Client: How does a nanobody grip a mostly helical surface where greasy side chains lie among amides and charges? It has to cover the hydrocarbon without leaving polar groups stranded. My target is a bacterial TerB family tellurite resistance protein, or possibly one domain of it.

Target: MFLNKLSNNEKNAFLELAHYIARSDNDFSDKQKAIIQTYCLEMQINNIDFNQSSFEIKSVLENFKTENSQKIILLELMALVYSDNILHDKERDVLNQIIEIFNFNPALLNVYSEWTKSILAITAQGQALLEL

Starting nanobody: QVQLVETGGGLVQAGGSLRLSCAASGSTFLLAVMGWFRQAPGKEREFVATINLDTGGTYYADSVKGRFTISRDNGKNMVYLQMHSLKPEDTAIYYCAAIPRLLFLAGGAYQYWGQGTQVTVSS

A model of the two together, with the target as the first chain:
Amino acid sequence: MFLNKLSNNEKNAFLELAHYIARSDNDFSDKQKAIIQTYCLEMQINNIDFNQSSFEIKSVLENFKTENSQKIILLELMALVYSDNILHDKERDVLNQIIEIFNFNPALLNVYSEWTKSILAITAQGQALLEL
Amino acid sequence: QVQLVETGGGLVQAGGSLRLSCAASGSTFLLAVMGWFRQAPGKEREFVATINLDTGGTYYADSVKGRFTISRDNGKNMVYLQMHSLKPEDTAIYYCAAIPRLLFLAGGAYQYWGQGTQVTVSS
């Protein structure tokens, strides 16, 4: 949705985060794979060969230097993890860790979660109305 | 209400070329993204290529980059996969898929799928 607002360095860092959170419970779904492919289409960058053993979340998050970029990636990651309308415990833990590292209010997770559920429901309703 | 039908599959020798077509019908104005996936026997379905129907932007899997080209004809509601330098490992059932516009805006995934078309590359 807002990924074209990121710098090139931030786009690559976001792609690493997306892979990390999607793989956090070893259940990297076909739906999440497809969403990551659409990120590459939107950002016009190549996908990566994700290496979990070299991934360090604090290091990757340092690439997001503005509050706007930090909020963008939280919203986009929330949409990724809610792709099946369920926020799994491991994904929640990763999102909480990101919020803590950015020094945001811990309640922000619930606010973004409720916003994401609402936008998914409204867009699904709109899609259904257009298909009538 | 959206139907996708693939055509153009067949048998081809290694090094050959083939062009797949995907015809979209029904409420096609709803579509934002179309793509190609493939599934070889005993393997998981894998991504091949995708195109944004509004911008023409494309994205390819590494295994096909430089050999395959995805294109669109919005006037005919068609998406094509031009395949060159075909290899035996390209042998698979090729599926056309699409993402609805409103679901694409919300980070949705491919919701419409075709029945598939067989591509067989002999050595």

Consultant: In the starting model, the binder's CDR2 and nearby framework meet the target from K33 to N47, while CDR1 and much of CDR3 lie against the helix bearing T123 to E131. Numbering is sequential along each chain, not by an antibody scheme. All structures and binding outcomes here are computational estimates, and none has been measured.

Client: Call the best design so far the template, and make each candidate from it. What about G57→N in CDR2, where glycine only grazes the target's L41 and Q44?

Consultant: The modelled interface improves, and this becomes the template. N57 rests against the target's Q44, and elsewhere the binder's Y112 gains a hydrogen bond to Q127. A small amide probably suits this polar neighbour, adding contact where glycine has no side chain to offer.

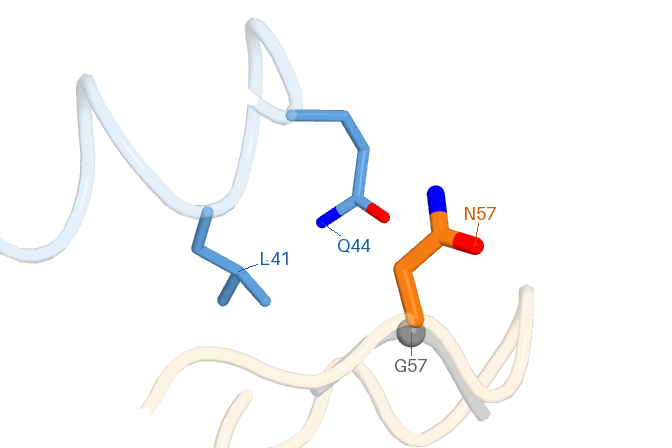
G57→N beside the target's L41 and Q44, with the old residue in gray, the new one in orange and target residues in blue. Throughout, dashed lines are the polar contacts of just the one model drawn; the text goes by what most predictions agree on, which may be fewer bonds.

Client: In CDR3, Y110 lies against the target's A34. How does Y110→H fare?

Consultant: It is a far poorer predicted binder, with no reliable docking arrangement, so Y110 stays. Histidine's smaller, more polar ring may be unable to stand in for tyrosine, though I have no trustworthy contacts to check that against.

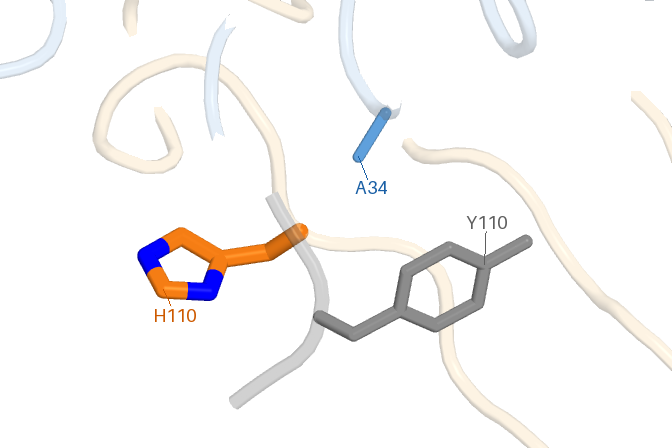
Y110→H with the target's A34.

Client: And N57→H, replacing the asparagine that meets the target's Q44?

Consultant: That is predicted to impair binding severely. The complex can no longer be modelled with confidence, and we keep N57. Since both glycine and asparagine are accommodated, the ring may be too bulky or the wrong shape.

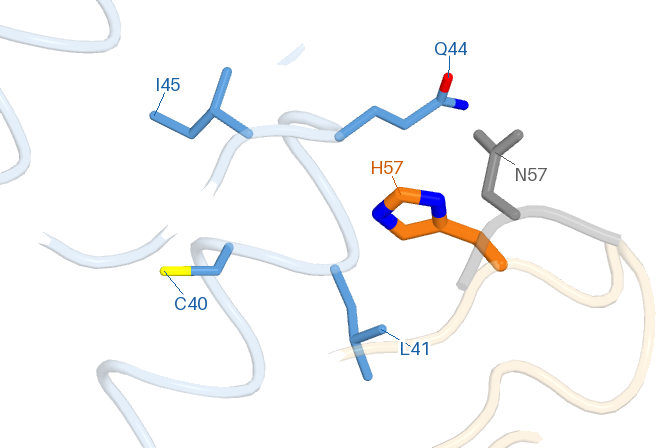
N57→H near the target's C40, L41, Q44 and I45.

Client: L103 in CDR3 just brushes the target's T123. What does L103→F do?

Consultant: The change is predicted to be neutral, so leucine remains. Phenylalanine spreads over the target's T123, A124 and Q127, but touching more of this partly polar surface apparently earns nothing.

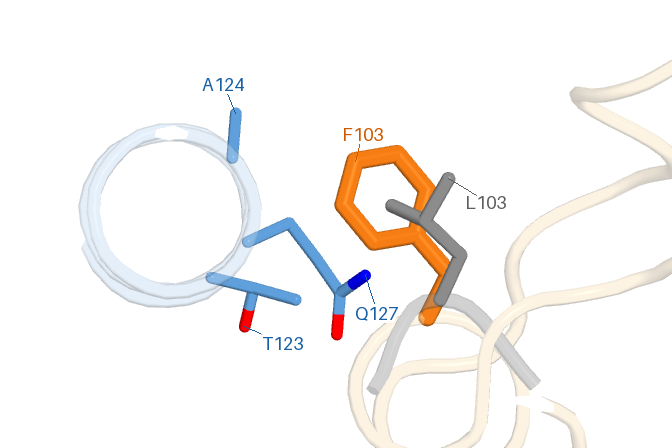
L103→F with the target's T123, A124 and Q127.

Client: What about Y112→N? That CDR3 tyrosine hydrogen-bonds to the target's Q127 and E131.

Consultant: Predicted binding is about the same, and the template is unchanged. The shorter asparagine makes no lasting contact with the target, which suggests those bonds are dispensable. Exposed polar groups can often bond to water about as well as to each other.

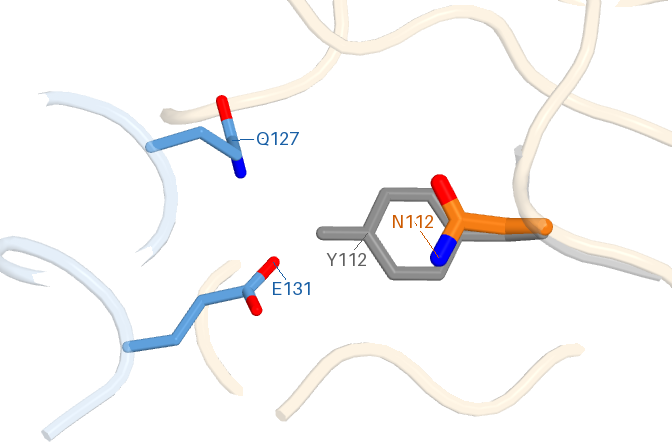
Y112→N with the target's Q127 and E131.

Client: Suppose the tyrosine on the target's A34 is changed by Y110→S.

Consultant: The modelled interface deteriorates sharply, leaving no dependable pose, and the change is dropped. Serine offers a hydroxyl but has neither the ring nor the reach, so a hydroxyl alone seems insufficient.

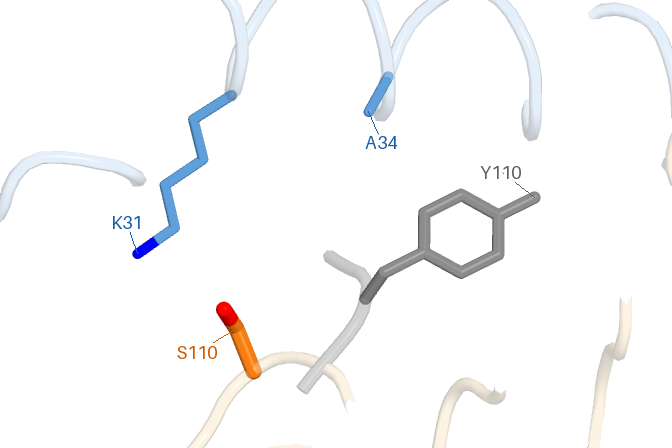
Y110→S laid onto the template's pose, with the target's K31 and A34.

Client: Y59 in CDR2 covers the target's C40, L41 and N46 and hydrogen-bonds to the backbone of N47. What happens with Y59→D?

Consultant: This candidate is a poorer predicted binder and is set aside. Aspartate only skims the target's Q37, C40 and L41, the hydrogen bond goes, and the binder's Y110 loses its contact with A34. A short, charged group is probably poor cover for cysteine and leucine.

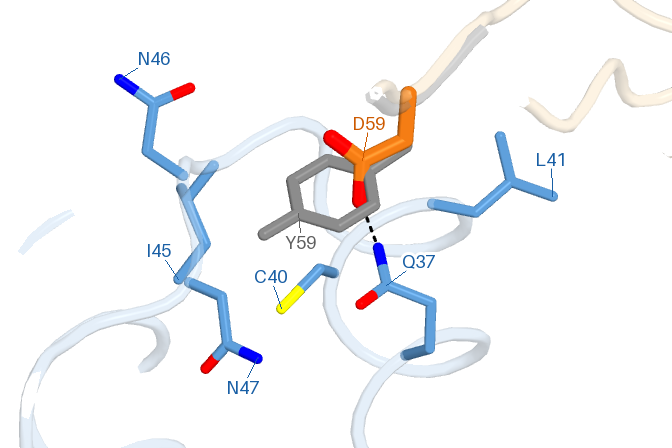
Y59→D with the target's Q37, C40, L41 and I45 to N47.

Client: How about L103→G, removing the side chain that brushes the target's T123?

Consultant: The prediction hardly moves, and L103 stays. Glycine has no persistent contact with the target. With both a larger hydrophobic side chain and none at all tolerated, leucine seems to contribute little in this template.

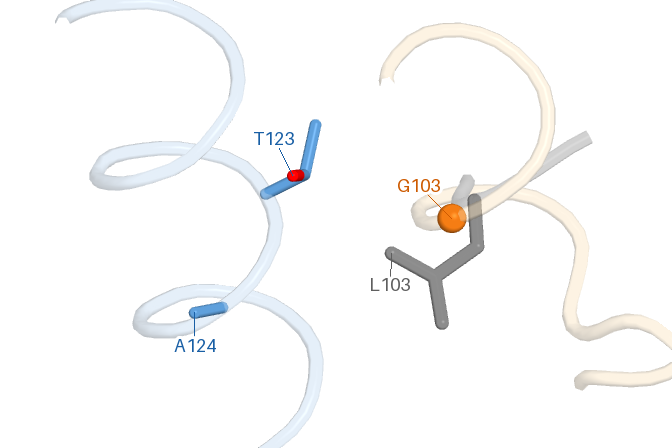
L103→G with the target's T123 and A124.

Client: Take N52→D together with N57→G. In CDR2, N52 lightly touches the target's L41, and N57 leans on Q44.

Consultant: The pair is predicted to be deleterious, so neither is kept. D52 sits against the target's L41, while G57 makes only glancing contact with L41 and Q44. Undoing the earlier gain at 57 could account for the loss. A charge beside leucine may also cost something, but I cannot separate that out.

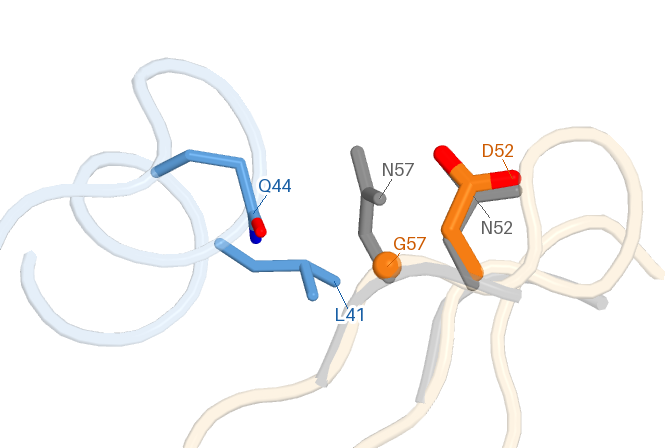
N52→D and N57→G with the target's L41 and Q44.

Client: And Y59→H, in place of the tyrosine touching the target's C40, L41, N46 and N47?

Consultant: That is predicted to be beneficial, and the template takes it on. Histidine gives up the target's N46 and N47 but still covers C40 and L41, and it both contacts and hydrogen-bonds to Q37. The binder's F104 also comes to rest on T38. A compact ring with polar nitrogens plausibly suits a spot where an amide adjoins a hydrophobic patch.

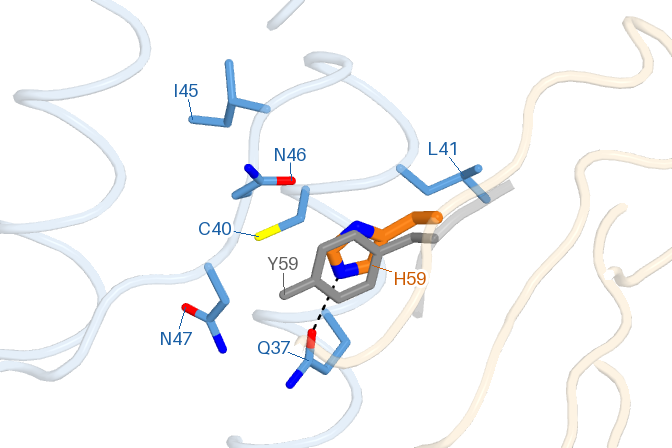
Y59→H with the target's Q37, C40, L41 and I45 to N47.

Client: What of L30→M with A106→V? L30 in CDR1 lies on the target's L130, and A106 in CDR3 has faint contacts with M1, A79 and L120.

Consultant: Together they give a better predicted binder, and both are carried forward. M30 spans the target's L130 and E131, while V106 settles against M1, L120 and T123. Valine may fill a largely hydrophobic space better than alanine, and methionine may mould to the helix, but neither can take the credit alone.

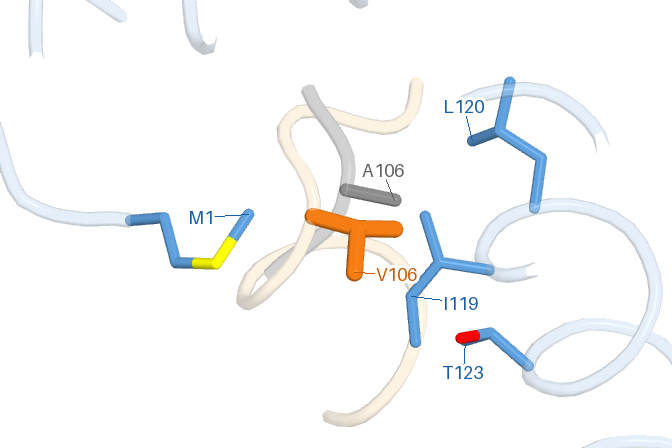
A106→V, one of the two changes, with the target's M1, I119, L120 and T123.

Client: Consider I51→P with T58→D in CDR2. I51 grazes the target's L41, and T58 makes a backbone hydrogen bond with Q44.

Consultant: Predicted binding falls steeply, no convincing complex emerges, and both are discarded. Proline lacks a backbone NH and could distort the strand leading into the loop, while aspartate adds charge beside that hydrogen bond. Either or both could be responsible.

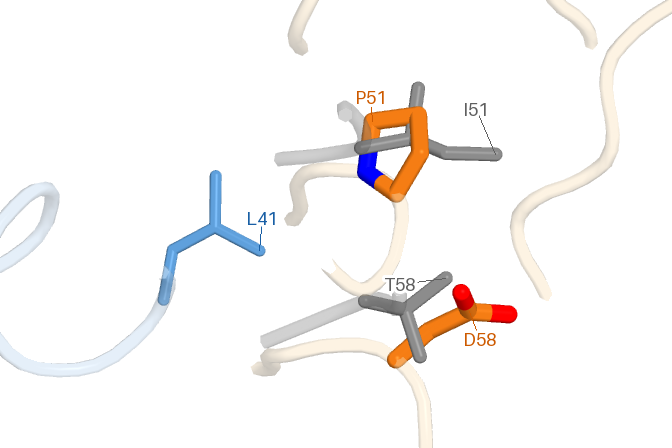
I51→P and T58→D laid onto the template's pose, with the target's L41.

Client: With M30 and V106 in place, how does H59→Y do? The histidine bonds to the target's Q37 and covers C40 and L41.

Consultant: The modelled interface deteriorates, so H59 stays. Tyrosine regains the target's N46 and N47 but loses Q37. Farther off, the binder's F37 parts from the target's A34, V106 from T123 and A109 from I35. I infer that this position influences how the whole nanobody sits, and histidine is now preferred in two backgrounds.

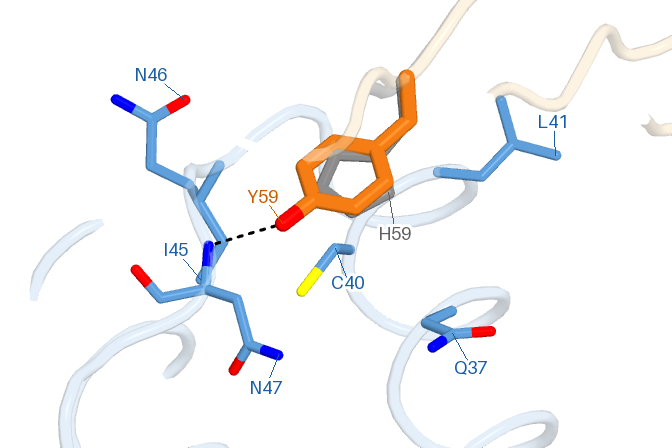
H59→Y with the target's Q37, C40, L41 and I45 to N47.

Client: What about Y110→F, again at the contact with the target's A34?

Consultant: It is predicted to be strongly deleterious, with no credible binding pose, and tyrosine is retained. Only the hydroxyl is missing, so with histidine and serine in mind, the position appears to need ring and hydroxyl together. The contact with A34 does not explain why the hydroxyl matters.

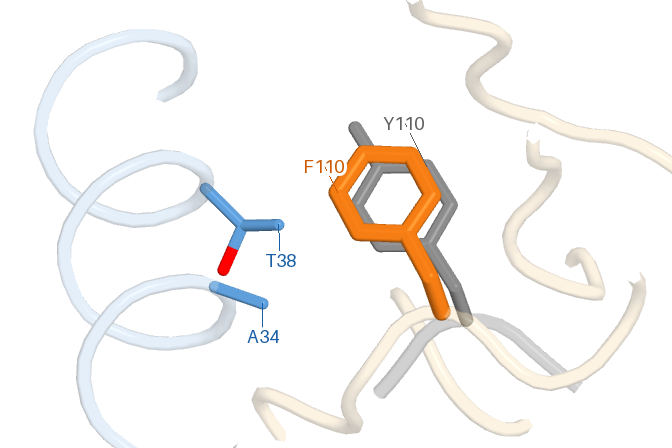
Y110→F with the target's A34 and T38.

Client: In this template L103 sits against the target's T123. What does L103→H do?

Consultant: It makes a much poorer predicted binder, and we keep leucine. Histidine lies on the target's Q127 instead, and the binder's A109 loses K31 and I35. Since phenylalanine and glycine are tolerated in an earlier template, neither size nor lost leucine contact is an obvious cause. The polar ring may shift CDR3, or the loop may now be less forgiving.

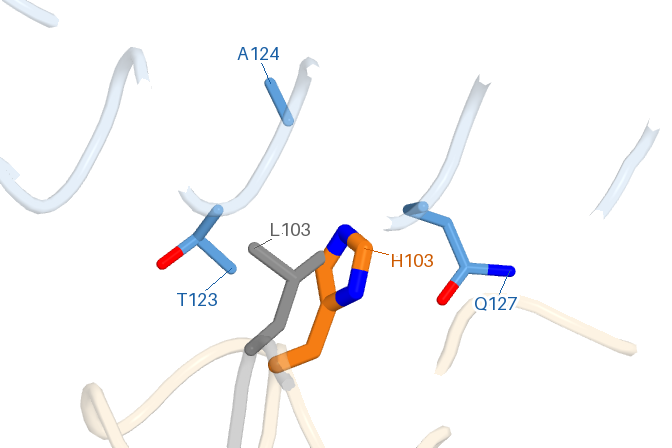
L103→H with the target's T123, A124 and Q127.

Client: And M30→I, where methionine covers the target's L130 and E131?

Consultant: The modelled interface is essentially unchanged, so M30 remains. Isoleucine touches the same two target residues, suggesting that this spot accepts hydrophobic side chains of differing shape.

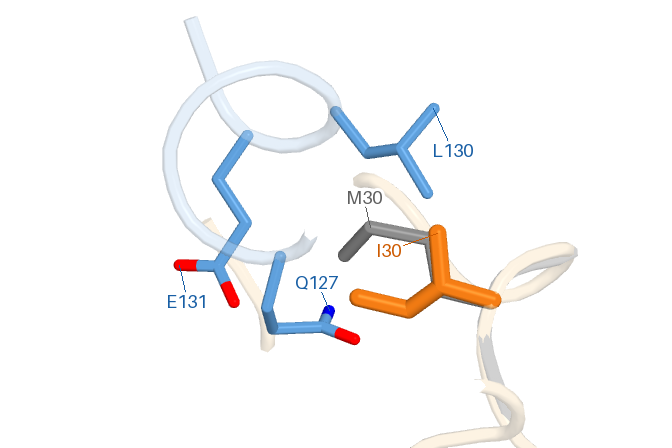
M30→I with the target's Q127, L130 and E131.

Client: G108 in CDR3 has no regular contact with the target. What about G108→R?

Consultant: That is predicted to improve binding, and it joins the template. Arginine lies along the target's I35, T38, Y39 and E42 and forms salt bridges with E42 and E76. The binder's F104 gains E42 too, although V106 loses T123 and A109 loses K31 and I35. Arginine's hydrocarbon stem probably covers the helix while its positive tip pairs with the glutamates, outweighing those losses.

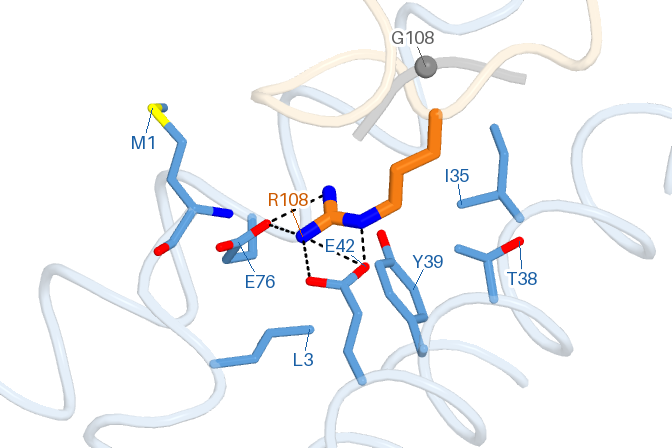
G108→R with the target's I35, T38, Y39, E42 and E76, and nearby M1 and L3.

Client: Which design comes out best overall?

Consultant: The one carrying L30→M, G57→N, Y59→H, A106→V and G108→R. It is a far better predicted binder than the start, with a confidently modelled interface.

Final nanobody: QVQLVETGGGLVQAGGSLRLSCAASGSTFMLAVMGWFRQAPGKEREFVATINLDTGNTHYADSVKGRFTISRDNGKNMVYLQMHSLKPEDTAIYYCAAIPRLLFLVGRAYQYWGQGTQVTVSS

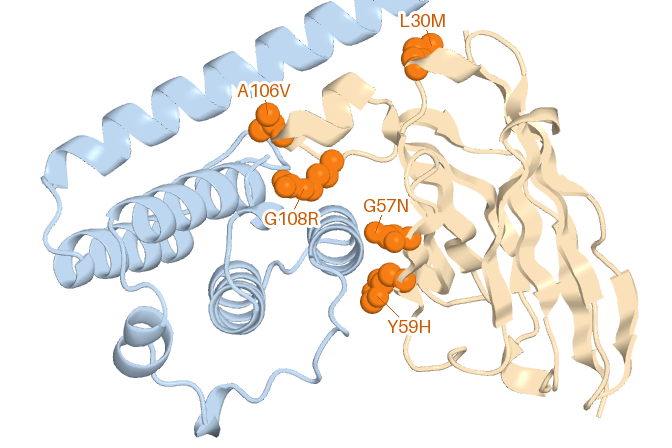
The whole final complex, with the target in pale blue, the binder in pale orange and side chains that differ from the start as orange spheres.

Client: So what does this target want from a binder?

Consultant: The predictions favor close, chemically matched coverage of the target's A34 to Q44. That means tyrosine at binder position 110 over A34, histidine at 59 bonding to Q37 while covering C40 and L41, a small amide at 57 beside Q44, and arginine at 108 reaching E42 and E76. They also favor hydrophobic side chains at 30, by the target's L130, and at 106, by M1 and L120, though that gain belongs to the pair.

Extra bulk at binder position 103 and the hydrogen bonds from 112 seem to add little. The predictions argue against histidine, serine or phenylalanine at 110, histidine at 57 or 103, aspartate at 59, and proline at 51 combined with aspartate at 58.